Q: The target is the tRNA(fMet)-specific endonuclease VapC from Halobacteria: MKLLETSFLVDYLNEQPYTIEYLEANAQAEYAISTITLYEVYAGAIRSTASGETIETITDAIAWADVVAFDESAAREAADIRAALLDRGSSIPAPDILNTGVARSLGCELIATDEHFAEIPQLNTHNPRDSHS

The starting nanobody is: QVQLQESGGGLVQAGGSLRLSCTTSGFTFFIAAVSWFRQAPGEEREFVGAISWRSGSTDYADSVKGRFTISRDNAKNTFYLQMNSLKTEDTAVYYCAAGNGVRYVTAEDWQYWGQGTQVTVSS

Modelled complex:
Amino acid sequence: MKLLETSFLVDYLNEQPYTIEYLEANAQAEYAISTITLYEVYAGAIRSTASGETIETITDAIAWADVVAFDESAAREAADIRAALLDRGSSIPAPDILNTGVARSLGCELIATDEHFAEIPQLNTHNPRDSHS
Amino acid sequence: QVQLQESGGGLVQAGGSLRLSCTTSGFTFFIAAVSWFRQAPGEEREFVGAISWRSGSTDYADSVKGRFTISRDNAKNTFYLQMNSLKTEDTAVYYCAAGNGVRYVTAEDWQYWGQGTQVTVSS
């Protein structure tokens, strides 16, 4: 299962070509989106005043993916990740830590474009922008 | 790779009707909406209307509300634009587009485009 992180999902919703290219190349995969990512995307849509962007249009656009909750298992994984990052002196935004907790708890590959996710121990990550040419 | 092809354009007298078709091929379920745009010579592409894949909800430009209807034939992956009560101002090249439909009012909101079909409304 592949967990789509906020940066990738935002780029998909903005019609960035690399996102569709990735999804089409991996059409047989199971995709998930966390409730942490949905919170971030819905918060952005609520502040939008133009172009028809709403929670409803977003929900329709992502109907092909499973929504996964930030649950107790994800909370334990996120807490362990946060502790490991603090021990290293690393600074990663809290929503990103919570999302990595979801990915680790479910054994997902995290699909994200921010390089700081590679610092997360025991997490399989992929950056589809690194496919380059 | 999603491909779109319009058909059904032609010459029609004002007050008449015409039905355009948009056939999709190479469809992926990551495409969640279809729209129609039109372009008169020297102008930018103008939004006509859109339909959501999942809900079937539609939205239309004010200039065509009540005259134009978008529908889908699920069995053939074909989308239609029914145009009634045509006016000379409706003369344009008509394009179908596909994407996720999150934003739909401008041409930049859509990733895949057909080649267009000419509609000419004579008085």
């Amino acid at each position: 299962m592949k967990l789509l992180e906020t940066s990738f999902l935002v780029d998909y919703l903005n019609e960035q070509p690399y996102t569709i290219e990735y999804l089409e190349a991996n059409a047989q995969a199971e995709y998930a989106i966390s409730t942490i990512t949905l919170y971030e995307v819905y918060a952005g849509a609520i502040r939008s005043t133009a172009s028809g962007e709403t929670i409803e249009t977003i929900t329709d656009a992502i109907a092909w993916a499973d929504v996964v909750a930030f649950d107790e298992s994800a909370a334990r994984e996120a807490a362990d990740i946060r502790a490991a990052l603090l021990d290293r002196g690393s600074s990663i935004p809290a929503p990103d830590i919570l999302n990595t907790g979801v990915a680790r708890s479910l054994g997902c590959e995290l699909i994200a474009t921010d390089e700081h996710f590679a610092e997360i121990p025991q997490l399989n990550t992929h950056n589809p922008r690194d496919s380059h040419s | 790779q999603v491909q779109l092809q319009e058909s059904g354009g032609g010459l029609v007298q004002a007050g008449g009707s015409l039905r355009l078709s948009c056939t999709t091929s190479g469809f992926t379920f990551f495409i969640a909406a279809v729209s129609w745009f039109r372009q008169a010579p020297g102008e930018e592409r103008e939004f006509v209307g859109a339909i959501s894949w999942r809900s079937g909800s539609t939205d239309y430009a004010d200039s065509v509300k009540g005259r134009f209807t978008i529908s889908r034939d699920n069995a053939k992956n074909t989308f239609y634009l029914q145009m009634n009560s045509l006016k000379t101002e409706d003369t344009a090249v008509y394009y179908c587009a596909a994407g996720n439909g999150v934003r739909y009012v401008t041409a930049e909101d859509w990733q895949y485009w057909g080649q267009g079909t000419q509609v000419t409304v004579s008085s």

How does it sit?

A: All structures and binding effects here are predictions, not laboratory measurements. Numbering is sequential along each chain, without an antibody scheme. In CDR1, Phe29 and Phe30 lie against target Trp64. In CDR2, Ser52 hydrogen-bonds to target Asp60. CDR3 reaches across target Tyr12 to Glu15 and the loop around target Glu53.

Q: In the first round, is tyrosine in place of Gln111 tolerated?

A: Yes, and predicted affinity even improves. This CDR3 glutamine touches only target Ile20. The broader tyrosine also covers target Glu15 and Pro17, which probably explains the gain, and its backbone hydrogen-bonds to Glu15. This variant becomes the parent, the base for further mutations.

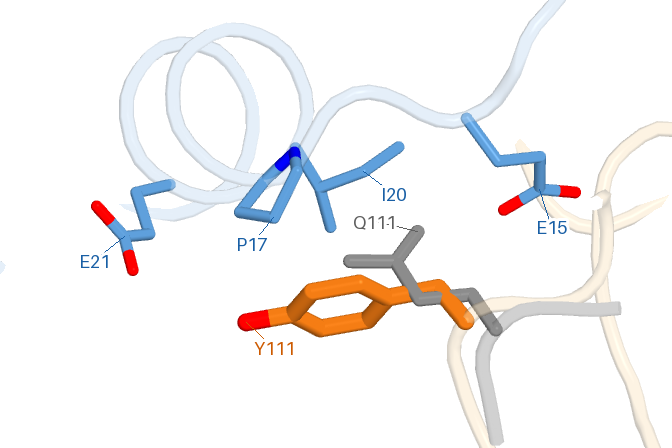
Tyrosine (orange) in place of Gln111 (gray), with target Glu15, Pro17 and Ile20 (blue). The close-ups each come from a single predicted structure, whose polar contacts are dashed; the text goes by what most predictions agree on, which may be fewer bonds.

Q: Do serine in place of Phe29, asparagine in place of Arg103 and phenylalanine in place of Tyr112 strengthen or weaken predicted binding?

A: They are predicted to weaken it greatly, leaving no reliable pose. In the parent, Phe29 nestles among target Leu23, Ala27, Tyr31 and Trp64, Arg103 forms a salt bridge with target Glu53, and Tyr112 hydrogen-bonds to target Glu24. Disrupting any of these could contribute.

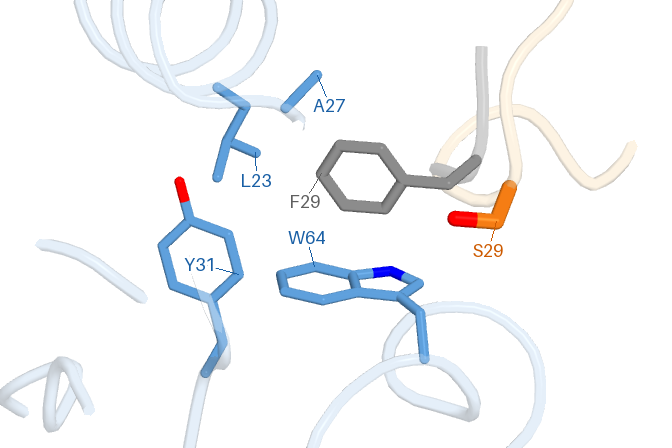
Serine in place of Phe29, overlaid on the parent's pose, near target Leu23, Tyr31 and Trp64.

Q: Does leucine in place of Phe30 make a weaker predicted binder?

A: Yes, far weaker in the model, with no dependable placement. The parent's ring sits among target Tyr12, Ile20, Leu23, Glu24 and Trp64. Leucine is hydrophobic too, so this patch probably needs the ring's size and flatness.

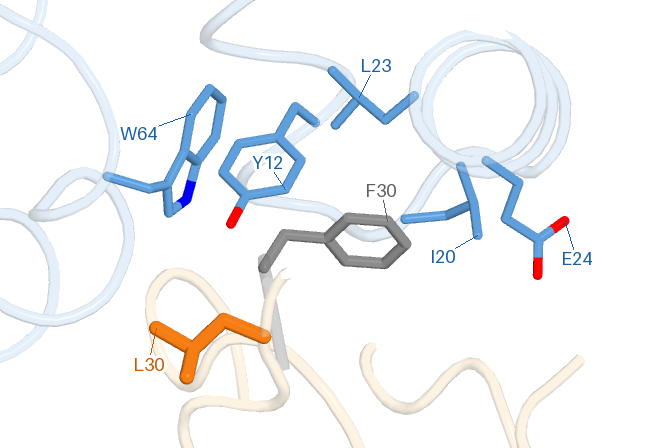
Leucine in place of Phe30, overlaid on the parent's pose, near target Tyr12, Leu23 and Trp64.

Q: Is lysine in place of Tyr111 tolerated?

A: No, much predicted affinity is lost. Lysine only grazes target Glu15 and Pro17 and leaves Ile20. A positive charge near the glutamate apparently cannot replace the ring's packing.

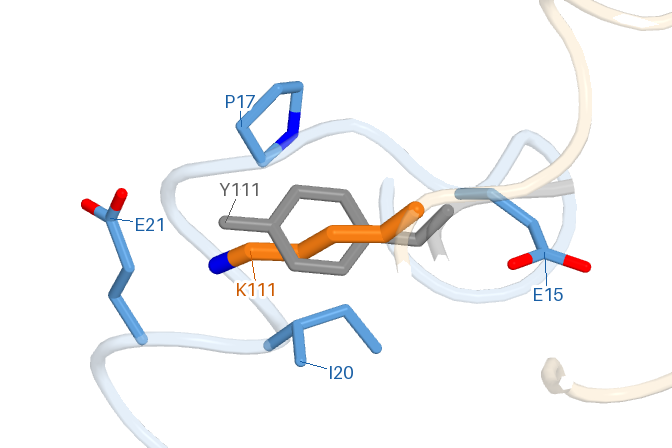
Lysine in place of Tyr111, with target Glu15, Pro17 and Ile20.

Q: Do aspartate in place of Gly99, glycine in place of Arg103 and aspartate in place of Tyr112 help or hurt?

A: Predicted binding weakens sharply, and the pose is uncertain. The side chains bonding to target Asn14, Glu53 and Glu24 are gone, and the new aspartates may repel target Glu15 and Glu24.

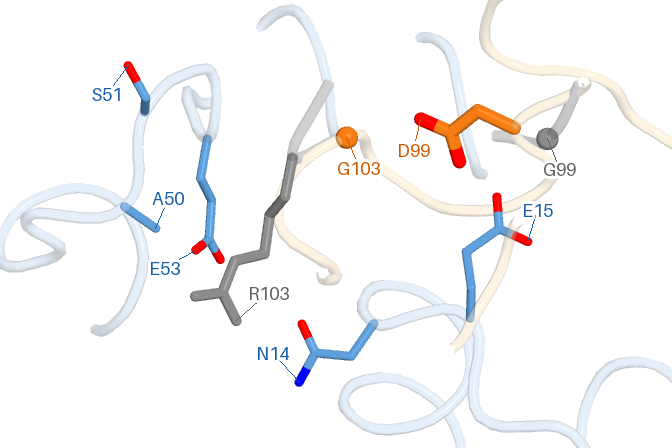
Glycine in place of Arg103 and aspartate in place of Gly99, overlaid on the parent's pose, near target Asn14, Glu15 and Glu53.

Q: Do phenylalanine in place of Arg103 and tryptophan in place of Tyr111 weaken modelled binding?

A: Yes, it is predicted to be far weaker. Phe103 adds packing against target Leu13 but lacks arginine's bonds to Asn14 and Glu53. Trp111 loses target Pro17 and the hydrogen bond to Glu15, while Val105 leaves target Ser51. Neither mutation can be blamed alone.

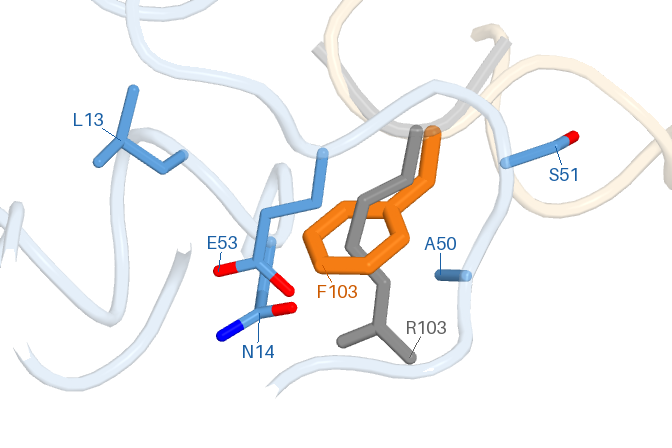
Phenylalanine in place of Arg103, with target Leu13, Asn14 and Glu53.

Q: Are serine in place of Phe30, arginine in place of Asn100 and tryptophan in place of Tyr111 tolerated?

A: No, computed affinity falls steeply, and no convincing pose emerges. Serine removes the Phe30 ring, and arginine may be too long for the spot where Asn100 hydrogen-bonds to target Tyr12's backbone.

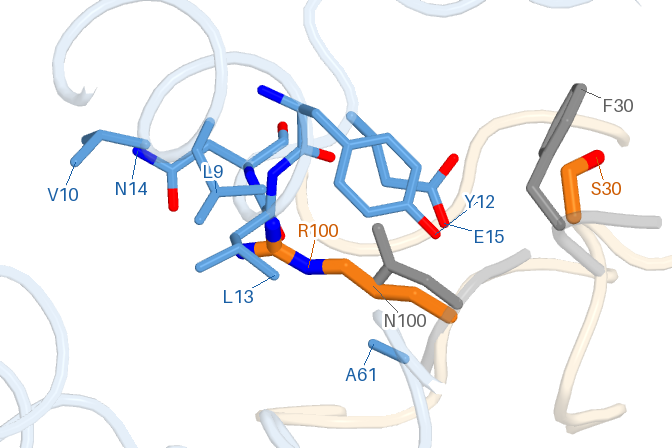
Arginine in place of Asn100 and serine in place of Phe30, overlaid on the parent's pose, near target Tyr12, Glu15 and Ala61.

Q: Is arginine in place of Val105 predicted to strengthen or weaken binding?

A: Neither; predicted binding stays about the same. Either residue rests against target Ser51. Target Glu15 gains a hydrogen bond from binder Asn100 and loses one from Tyr111. The parent stays.

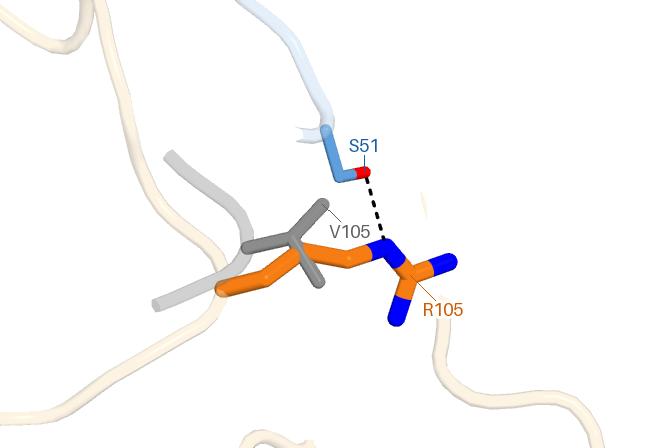
Arginine in place of Val105, with target Ser51.

Q: Do leucine in place of Phe30, threonine in place of Asn100 and asparagine in place of Arg103 make a weaker predicted binder?

A: Yes, much weaker in the model, without a trustworthy pose. Leu30 is already damaging alone, so the cost of disturbing the other residues' bonds to target Tyr12 and Glu53 is unclear.

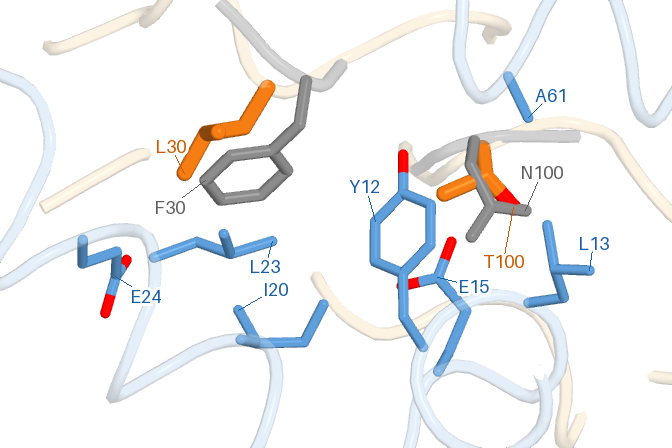
Leucine in place of Phe30 and threonine in place of Asn100, overlaid on the parent's pose, near target Tyr12, Glu15 and Leu23.

Q: Is arginine in place of Tyr111 tolerated?

A: No, predicted affinity drops. Like lysine, arginine merely brushes target Glu15 and Pro17, and binder Tyr112 also loses target Ile20. This surface again seems to prefer packing over charge.

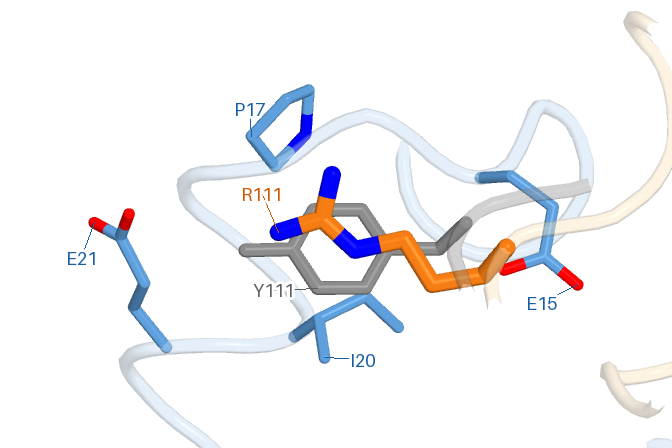
Arginine in place of Tyr111, with target Glu15, Pro17 and Ile20.

Q: Which way does predicted binding move with asparagine in place of Arg103, methionine in place of Tyr104 and glycine in place of Asp109?

A: It is predicted to strengthen, and all three enter the new parent. The contacts don't explain why: Asn103 keeps the hydrogen bond to target Asn14 but loses the Glu53 salt bridge, and Met104 gives up target Gly52 and Thr57. Removing Asp109 may relieve repulsion from target Glu15.

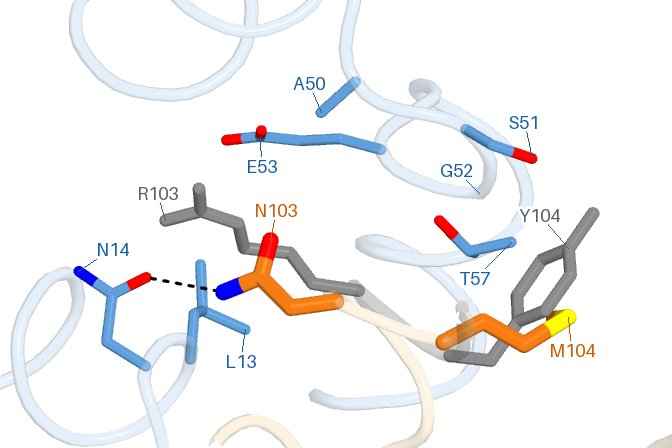
Asparagine in place of Arg103 and methionine in place of Tyr104, with target Asn14, Gly52 and Glu53.

Q: Do tyrosine in place of Phe29 and tryptophan in place of Arg54 weaken predicted binding?

A: Yes, severely, and the prediction settles on no clear pose. A hydroxyl may fit poorly in Phe29's hydrophobic patch by target Leu23 and Trp64, or tryptophan may crowd target Ala63, which Arg54 touches.

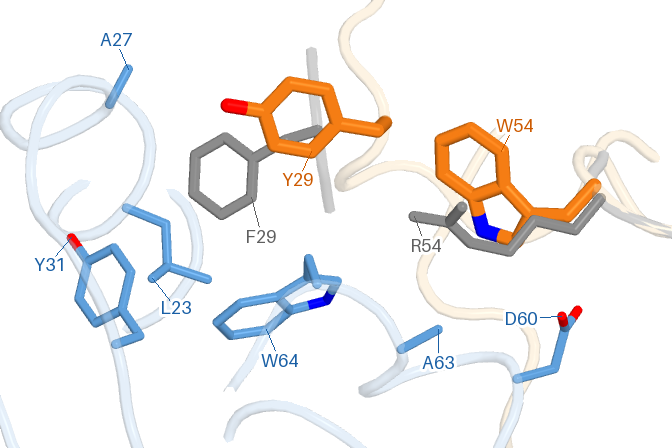
Tyrosine in place of Phe29 and tryptophan in place of Arg54, overlaid on the parent's pose, near target Leu23, Ala63 and Trp64.

Q: Are leucine in place of Phe30, arginine in place of Trp53 and threonine in place of Asn100 tolerated?

A: No, the predicted loss is large. Leu30 keeps the ring's neighbours here, but both it and Thr100 lose hydrogen bonds to target Tyr12, and Phe29 slips off target Tyr31. Neither residue at binder position 53 contacts the target steadily.

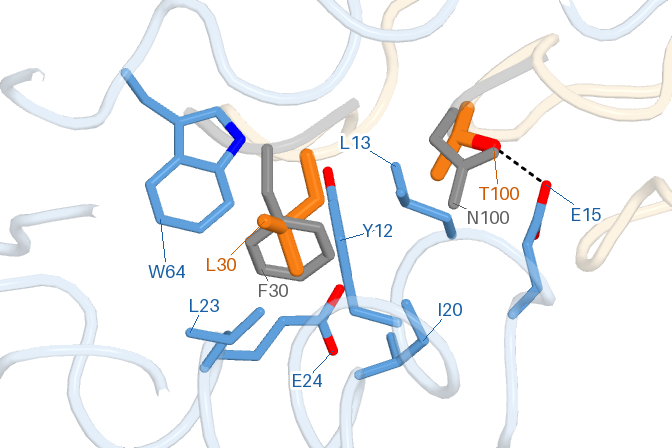
Leucine in place of Phe30 and threonine in place of Asn100, with target Tyr12, Glu15 and Trp64.

Q: Do arginine in place of Asn103 and tyrosine in place of Met104 strengthen or weaken predicted binding?

A: They are predicted to strengthen it, giving a new parent with both starting residues restored and Gly109 retained. Arg103 holds target Asn14 and touches Ser51, while Tyr104 regains target Gly52 and Thr57. Tyr104 and Val105 both form backbone hydrogen bonds with target Ser51's backbone, suggesting a better-seated loop. Binder Arg54 also gains a salt bridge to target Asp60.

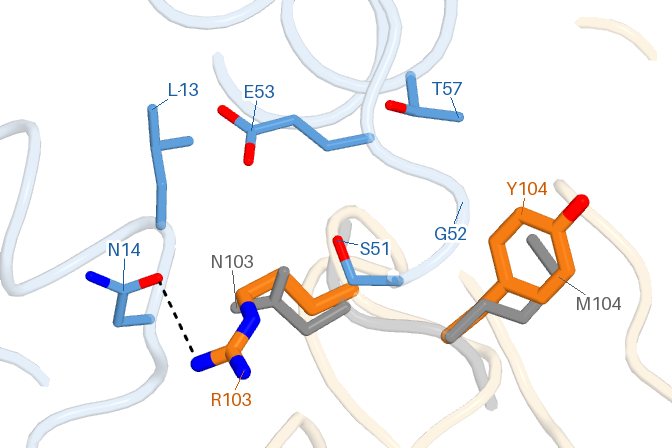
Arginine in place of Asn103 and tyrosine in place of Met104, with target Asn14, Ser51 and Thr57.

Q: Do alanine in place of Asn100, isoleucine in place of Val102 and serine in place of Gly109 make a weaker predicted binder?

A: Yes, far weaker by prediction. Ala100 loses the hydrogen bond to target Tyr12, Ile102 the backbone bond to target Glu53, and Tyr104 its bond to target Ser51. Ser109, like glycine, only skims target Glu15. New contacts, including Arg103's salt bridge to target Glu53, apparently don't compensate.

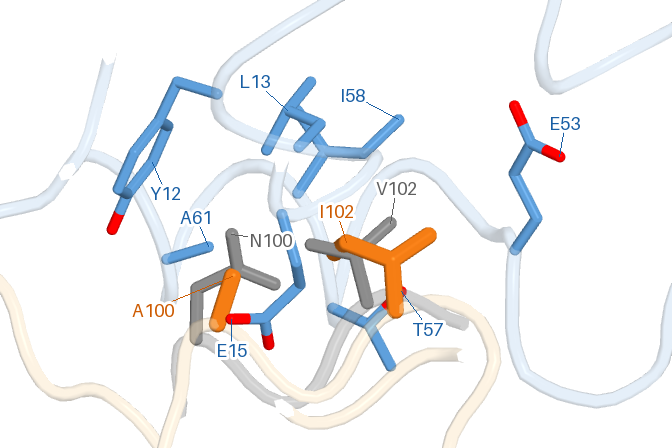
Isoleucine in place of Val102 and alanine in place of Asn100, with target Tyr12, Glu53 and Ile58.

Q: Are leucine in place of Phe30, proline in place of Asn100 and arginine in place of Val105 tolerated?

A: No, expected affinity plunges, and the pose is unresolved. Besides the missing Phe30 ring, proline lacks the side-chain amide and backbone NH available to Asn100 for bonding target Tyr12 and Glu15. Arg105 alone makes little difference in an earlier parent.

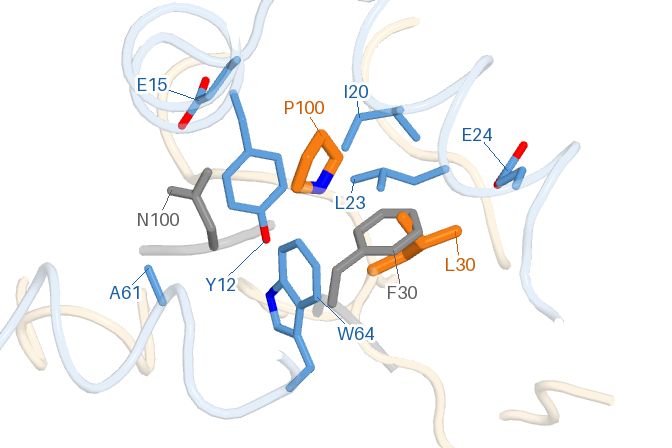
Leucine in place of Phe30 and proline in place of Asn100, overlaid on the parent's pose, near target Tyr12, Glu15 and Trp64.

Q: Which design ranks best overall?

A: The parent from round fourteen: QVQLQESGGGLVQAGGSLRLSCTTSGFTFFIAAVSWFRQAPGEEREFVGAISWRSGSTDYADSVKGRFTISRDNAKNTFYLQMNSLKTEDTAVYYCAAGNGVRYVTAEGWYYWGQGTQVTVSS

It carries tyrosine in place of Gln111 and glycine in place of Asp109, and is predicted to bind far better than the start, with a confidently modelled interface. Only Gly109 separates it from the lower-ranked first-round parent, so glycine contributes, perhaps through charge removal or loop flexibility.

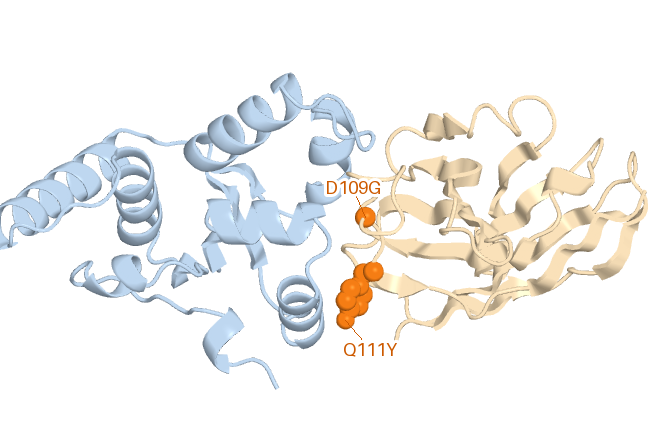
The final complex, target pale blue and binder pale orange, with side chains differing from the start as orange spheres.

Q: What does this target want from a binder?

A: The predictions favor phenylalanines at binder positions 29 and 30, against the hydrophobic patch around target Leu23 and Trp64. In CDR3, they favor Asn100 bonding to target Tyr12, compact Val102 against target Leu13 and Ile58, Arg103 and Tyr104 along the target's Ser51 loop, glycine at 109, and tyrosines at 111 and 112 over target Ile20. The evidence is cleanest for positions 30, 109 and 111, since the others change only in combination. The predictions argue against shrinking Phe30, putting lysine or arginine at 111, and trading the hydrogen bonds to target Tyr12 for other contacts.